Fitting a nanobody to a Mycolicibacterium DUF3060 protein

The site on this DUF3060 domain-containing protein from Mycolicibacterium posed a problem of mixed chemistry. Its strands presented valines and a phenylalanine among polar and charged groups, so a binder had to cover nonpolar surface while compensating for the water stripped from its neighbours.

Target sequence: MAAAGVIALPLALTVGMPGAAAKNGDTHVTGQGIEQTLDCNNSTLFVNGTDIHVNALGTCWAVTVQGSSNVVVADNVINDITVYGYDQTVFYKNGDPLLVDRGRELQMTNQIARVPA

Starting nanobody: EVQLQASGGGLVQAGGSLRLSCAASRSYSRILLNGWYRQAPGKQRELVASITSNDETLYPDSVKGRFAISRDNAENTVYLQMNSLKPEDTAVYYCNTKIAGRGNFWGQGTQVTVSS

Predicted starting complex, target first:
Amino acid sequence: MAAAGVIALPLALTVGMPGAAAKNGDTHVTGQGIEQTLDCNNSTLFVNGTDIHVNALGTCWAVTVQGSSNVVVADNVINDITVYGYDQTVFYKNGDPLLVDRGRELQMTNQIARVPA
Amino acid sequence: EVQLQASGGGLVQAGGSLRLSCAASRSYSRILLNGWYRQAPGKQRELVASITSNDETLYPDSVKGRFAISRDNAENTVYLQMNSLKPEDTAVYYCNTKIAGRGNFWGQGTQVTVSS
């Protein structure tokens, strides 16, 4: 006698669980001295350049920053924050991403910090 | 070139308050970020407060609700109001200003010591 226990999960609240969504492509901000506010819309945000400031609204799947002296403030990051280069700053308000600082560490110049809303 | 002067540290009992100041030698028009960081002996430097170019203030969990950053552009000065101080807030506090086209600049540290 095998009763296939139907766990009738009206907890179908698990359907479409936020943290399980795949990333939604890539968002690129490349250049010098750009200041931009954008909706990440589950994409991976790539910032490449110098003196860029991005206010990343909504949810980023991931954030990757390359170059120097860039600032990213992100509402929510799911998978990872990866930083290359010098004097980069990434603040995130929500999420539990893997934090990876690949920058040179001659003088502890990159900053990644959680700053809850 | 860019000179930041941090002041206001000292010895205070737990539960007390201090106000730190960070004065720039002149005004700068393209400030991307001002911040306060701290470093205790044997620990890595950590963020305690930041204010962005559009006046958004940001804090880690460890100080949120107790510390407040503000900026007075007329005086070229950034402040850190520190309330409800705890012994674990004991550290050297550093201010930082990131200026587009110029780079990232640090003031000298100011010691904050919180006794129980």
């Amino acid at each position: 006698m095998a009763a296939a226990g139907v766990i009738a999960l009206p907890l179908a609240l698990t359907v479409g669980m936020p943290g399980a969504a795949a990333k939604n492509g890539d968002t690129h901000v490349t250049g010098q001295g750009i200041e931009q506010t954008l909706d990440c819309n589950n994409s991976t945000l790539f910032v490449n350049g110098t003196d860029i400031h991005v206010n990343a609204l909504g949810t980023c799947w991931a954030v990757t920053v390359q170059g120097s002296s860039n600032v990213v403030v992100a509402d929510n990051v799911i998978n990872d924050i990866t930083v290359y280069g010098y004097d980069q700053t990434v603040f995130y308000k929500n999420g539990d991403p893997l934090l990876v600082d690949r920058g040179r560490e001659l003088q502890m110049t990159n900053q990644i910090a959680r700053v809850p809303a | 070139e860019v000179q930041l002067q941090a002041s206001g540290g000292g010895l205070v009992q737990a539960g007390g308050s201090l106000r730190l100041s960070c004065a720039a030698s002149r005004s700068y028009s393209r400030i991307l970020l001002n911040g306060w960081y701290r470093q205790a002996p044997g620990k890595q430097r950590e963020l305690v407060a930041s204010i962005t170019s559009n006046d958004e203030t940001l804090y880690p969990d460890s100080v949120k609700g107790r510390f407040a950053i503000s900026r007075d552009n007329a005086e070229n000065t950034v402040y850190l109001q520190m309330n409800s101080l705890k012994p674990e807030d004991t550290a050297v506090y550093y201010c930082n200003t990131k200026i587009a086209g110029r780079g990232n600049f640090w003031g000298q540290g100011t010691q904050v010591t919180v006794s129980s």

All structures here were predicted, and the binding outcomes were computed from their interfaces rather than measured. Numbering runs sequentially along each chain and follows no antibody scheme.

Initially, binder L33, L47, S50 and L58 gathered around target F91, while the binder's CDR3 reached target D51 and D87. Each candidate was made from the best design so far, the parent sequence.

The first candidate combined Y28F/T52V. Binder Y28, in CDR1, had no persistent contact, and T52, in CDR2, grazed target H53 and V73. The pair was predicted to enhance affinity and became the parent sequence. V52 settled against target H53, while F28 still had no regular partner. Binder S53 gained a hydrogen bond to target H53, and binder R30 packed and hydrogen-bonded at target G33, although binder L33 left target F91. Replacing threonine's hydroxyl with a methyl plausibly improved packing, but neither swap was tested alone.

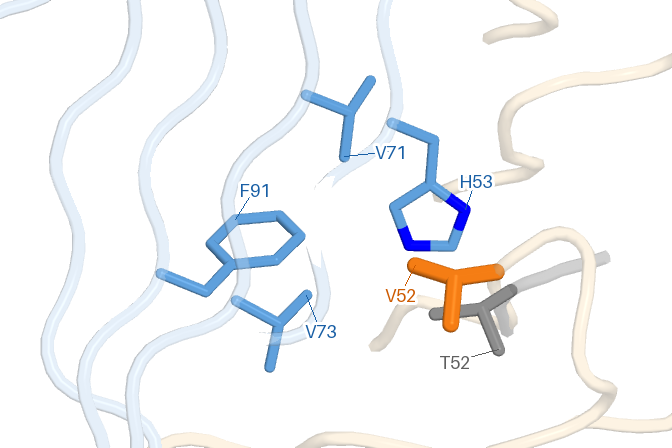
T52V, with the old side chain gray, the new one orange and target H53, V71, V73 and F91 blue. Only one of the repeated predictions is pictured each time, with dashes for its possible hydrogen bonds; the text counts only contacts that most of the models share.

L33F changed a CDR1 leucine resting on target V71 and T89. What it produced was much weaker predicted binding, and the parent sequence stayed. No reliable bound arrangement emerged, perhaps because the rigid ring fitted the leucine's space poorly.

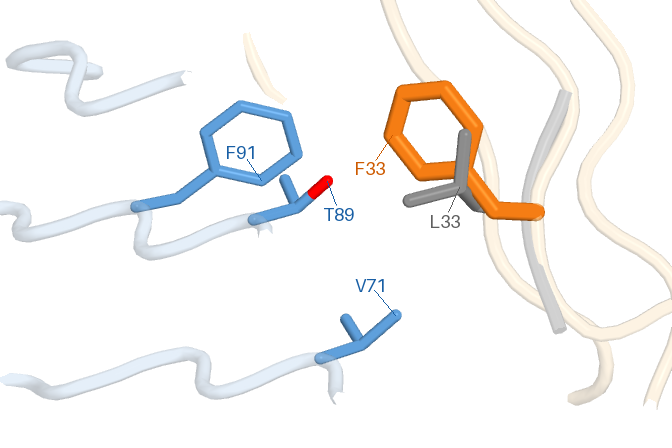
L33F laid onto the earlier design's pose, with target V71, T89 and F91.

A100S added a hydroxyl to a CDR3 alanine lying against target D51. The swap was computed to be unfavorable and was dropped. Serine only brushed that aspartate, and binder R30 lost its packing on target G33, although binder N104 gained a hydrogen bond to target D87. The hydroxyl may have given up water without finding a partner.

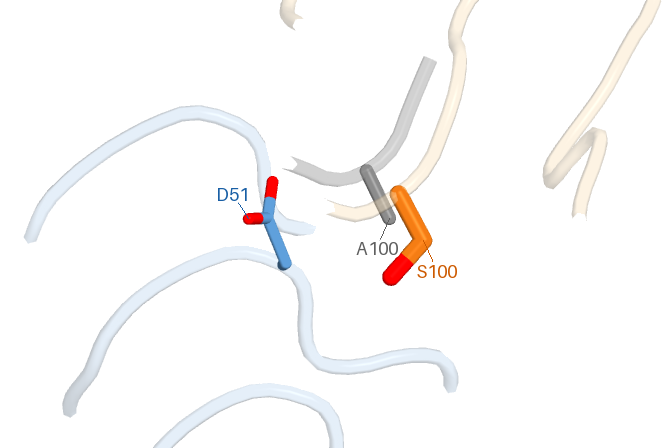
A100S beside target D51.

L32T/K98I altered CDR1 L32, which leaned on target D51, and CDR3 K98, which lay across target S69 and V71 and hydrogen-bonded to the backbone of target D87. In predicted binding, this candidate was far inferior to the parent sequence. It could not be placed with confidence. Isoleucine cannot supply lysine's side-chain hydrogen bond, but shortening L32 might also have mattered.

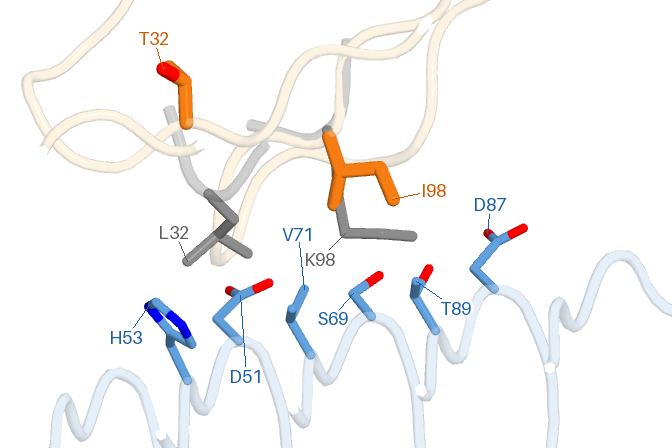
L32T/K98I laid onto the earlier design's pose, with target D51, H53, S69, V71, D87 and T89.

S50Y enlarged a CDR2 serine that sat against target F91. Relative to the parent sequence, it made the modelled interaction much weaker, leaving no dependable complex. Pairing aromatic rings requires space, and there was probably too little here.

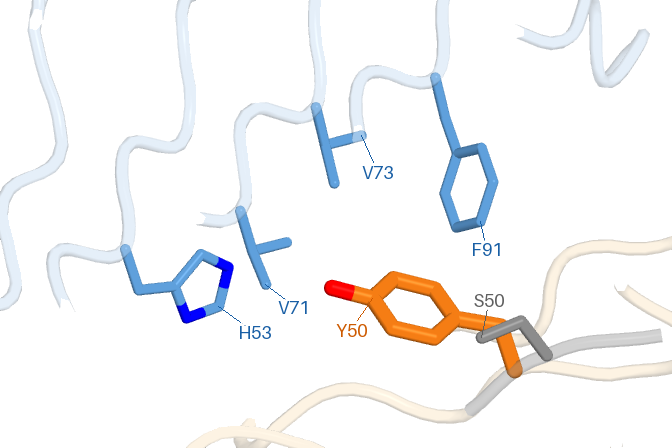
S50Y with target H53, V71, V73 and F91.

V52Y replaced the CDR2 valine resting on target H53. After this swap, the binder was expected to show a large loss in affinity, and its position became uncertain. Threonine and valine, similar in size, had both been accommodated, which suggested that tyrosine was too bulky.

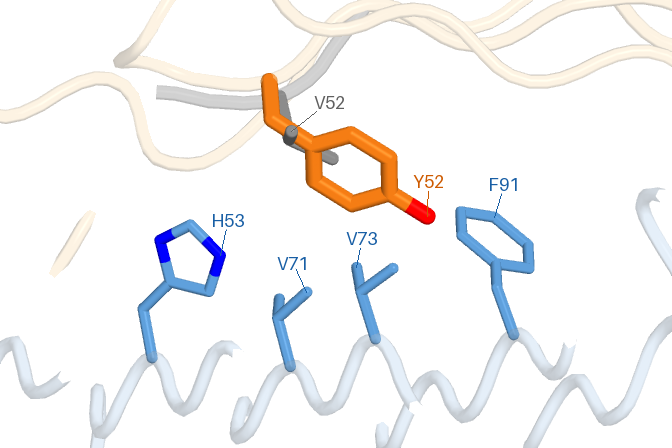
V52Y laid onto the earlier design's pose, with target H53, V71, V73 and F91.

I99Y changed a CDR3 isoleucine that only skimmed target D51. It was predicted to reduce affinity and was not kept. Tyrosine remained just as peripheral. Binder L33 regained target F91 and binder N104 hydrogen-bonded to target D87, while binder R30 stopped packing against target G33. These mixed changes offered no clear explanation.

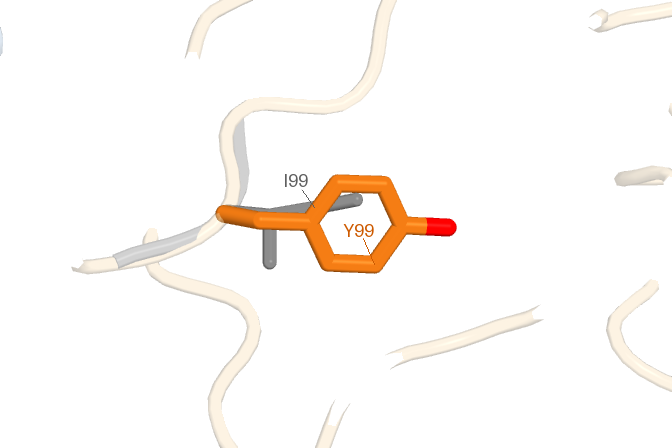
I99Y, with no target residue close enough to be drawn.

Y59D/G101S involved CDR2 Y59, in glancing contact with target R114, V115 and P116, and CDR3 G101, whose backbone hydrogen-bonded to target D51. Together they produced weaker predicted binding. S101 preserved that bond, but D59 no longer reached target R114. Binder K64 lost its hydrogen bond to the backbone of target A117, while binder R30 gained one to that of target D51. Removing the tyrosine might have loosened this edge, though the swaps were not separated.

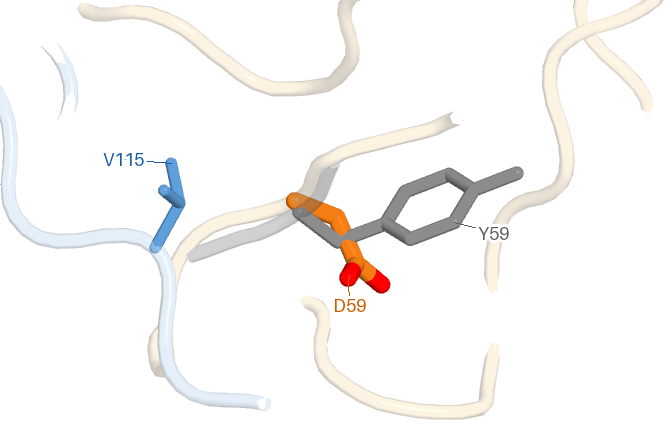
Y59D beside target V115.

N104S shortened a CDR3 asparagine that lay against target D87. The swap was computed to be favorable and joined the parent sequence. S104 hydrogen-bonded to that aspartate through both backbone and side chain, and binder K98 gained a salt bridge to it. The smaller residue seemingly let these donors close around the carboxylate.

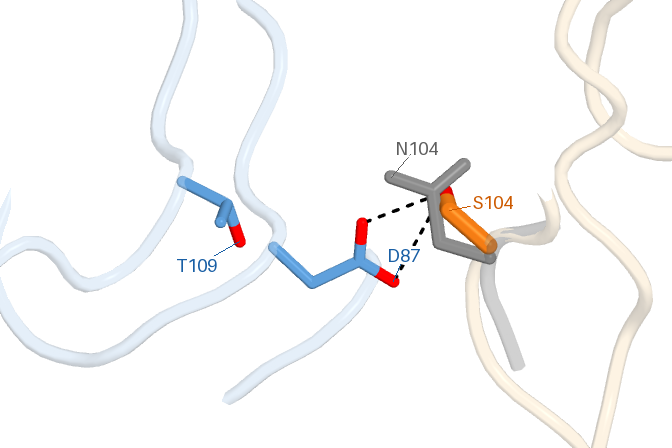
N104S with target D87 and T109.

S29P changed a CDR1 serine with no lasting target contact. In predicted binding, this candidate was superior to the parent sequence and replaced it. Proline made no lasting contact either, so contacts did not explain the gain. Its ring restricts the backbone and may have steadied the loop.

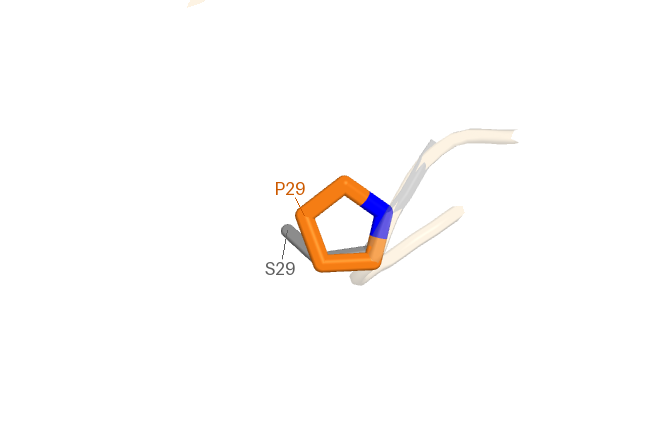
S29P, with no target residue near enough to be drawn.

L33R put a charge where the CDR1 leucine met target V71 and T89. It made the modelled interaction far weaker than that of the parent sequence, with no convincing placement. Arginine was probably too large, as phenylalanine had seemed, and burying its charge would have added a further cost.

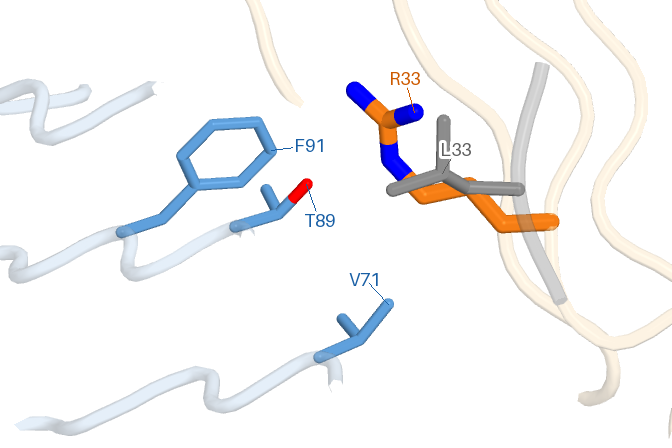
L33R with target V71, T89 and F91.

E56L/K98L replaced CDR2 E56, salt-bridged to target K93, and CDR3 K98, which crossed target S69 and V71 and now held target D87 by both backbone and carboxylate. A large loss in affinity was predicted, and no trustworthy complex emerged. Leucine could sustain neither salt bridge, but this candidate could not apportion the blame.

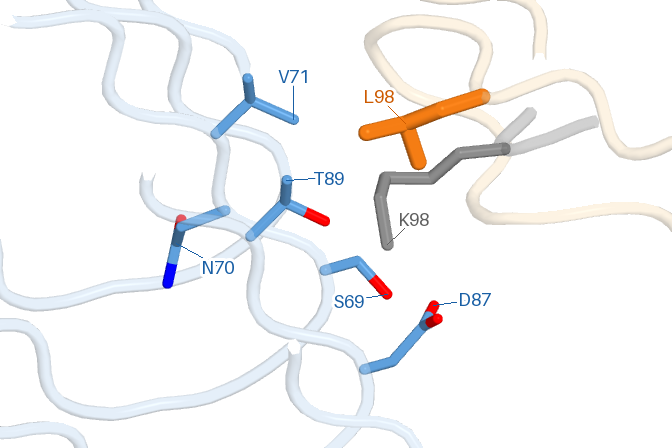
K98L with target S69, N70, V71, D87 and T89.

K98L alone removed the same lysine from target S69, V71 and D87, with binder E56 retained. It was predicted to reduce affinity sharply, again without a settled pose. This swap was therefore sufficient for a large loss, suggesting that hydrocarbon could not stand in for lysine's reach and charged tip. The separate effect of E56L remained unknown.

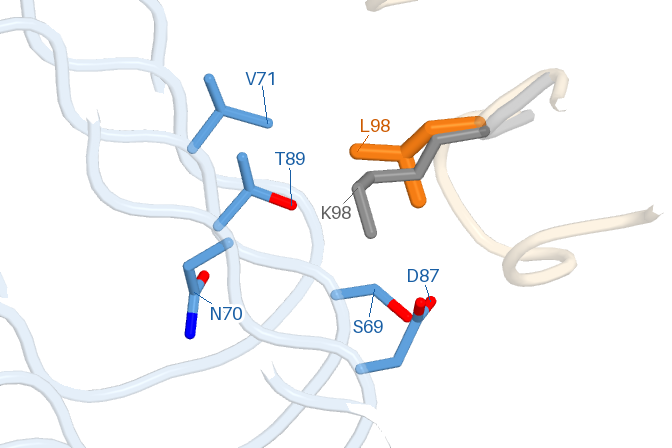
K98L laid onto the earlier design's pose, with target S69, N70, V71, D87 and T89.

L58Y/G103R changed CDR2 L58, seated on target V73, F91 and V115, and CDR3 G103, which grazed target S69 and D87. The result was much weaker computed binding. Y58 kept the same partners, R103 reached target Y86, and binder L33 met target F91. However, binder E56 lost its salt bridge to target K93, and binder R30 lost its salt bridge to target E35 and its hydrogen bond to the backbone of target D51. Added bulk at either position may have displaced these polar pairs.

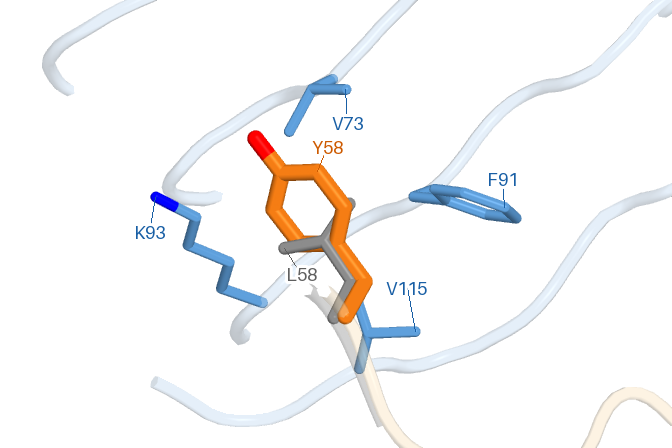
L58Y with target V73, F91, K93 and V115.

L33F returned on the updated parent sequence, whose leucine still touched target V71 and T89. The prediction was strongly unfavorable. This time the ring could be placed, against target V71 and F91 and off T89. Binder L47 shifted from target A113 to Q111, binder L32 reached target E35, and binder R30 lost its packing on target G33 and its bond to the backbone of target D51. The ring apparently fitted only by disturbing the wider interface.

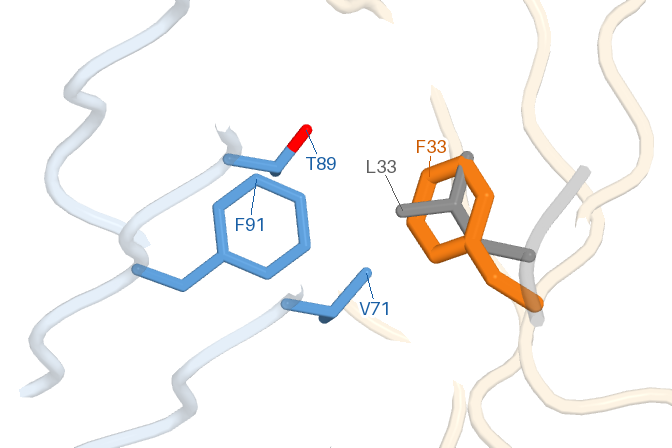
L33F with target V71, T89 and F91.

I99F replaced the CDR3 isoleucine at the fringe of target D51. Predicted binding was on par with the parent sequence, which was retained. Phenylalanine likewise only brushed that aspartate. A ring thus seemed tolerable, pointing to tyrosine's hydroxyl as the earlier difficulty, although the parent sequences differed.

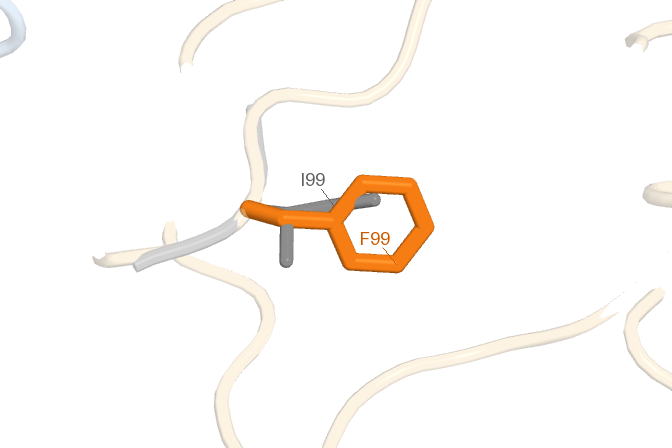
I99F, with no target residue close enough to be drawn.

The best design carried Y28F/S29P/T52V/N104S. It was predicted to bind far better than the starting nanobody, through a confidently modelled interface.

Final nanobody: EVQLQASGGGLVQAGGSLRLSCAASRSFPRILLNGWYRQAPGKQRELVASIVSNDETLYPDSVKGRFAISRDNAENTVYLQMNSLKPEDTAVYYCNTKIAGRGSFWGQGTQVTVSS

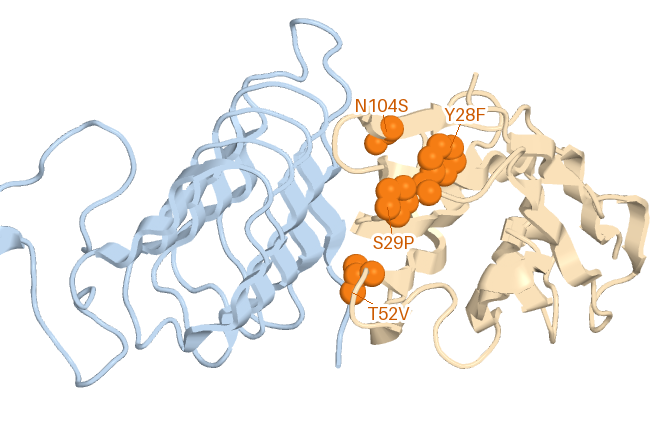
The whole final complex, with the target pale blue, the binder pale orange and side chains that differ from the start as orange spheres.

The predictions favored modest side chains over the target's strands: binder L33 on target V71 and T89, a small S50 against target F91, and a compact V52 against target H53. Binder L47 and L58 completed the cover of target F91. Around that core they favored matched polar groups, particularly binder K98 and S104 on target D87, with binder R30 bridging to target E35 and binder E56 to target K93. Near target D51, alanine was preferred to serine at binder position 100, and away from the contacts proline was preferred at 29. The swaps to avoid, on these predictions, were larger residues at binder positions 33, 50 and 52 and hydrophobic replacements for K98, with caution about tyrosine at 99 and about enlarging 58 and 103 together.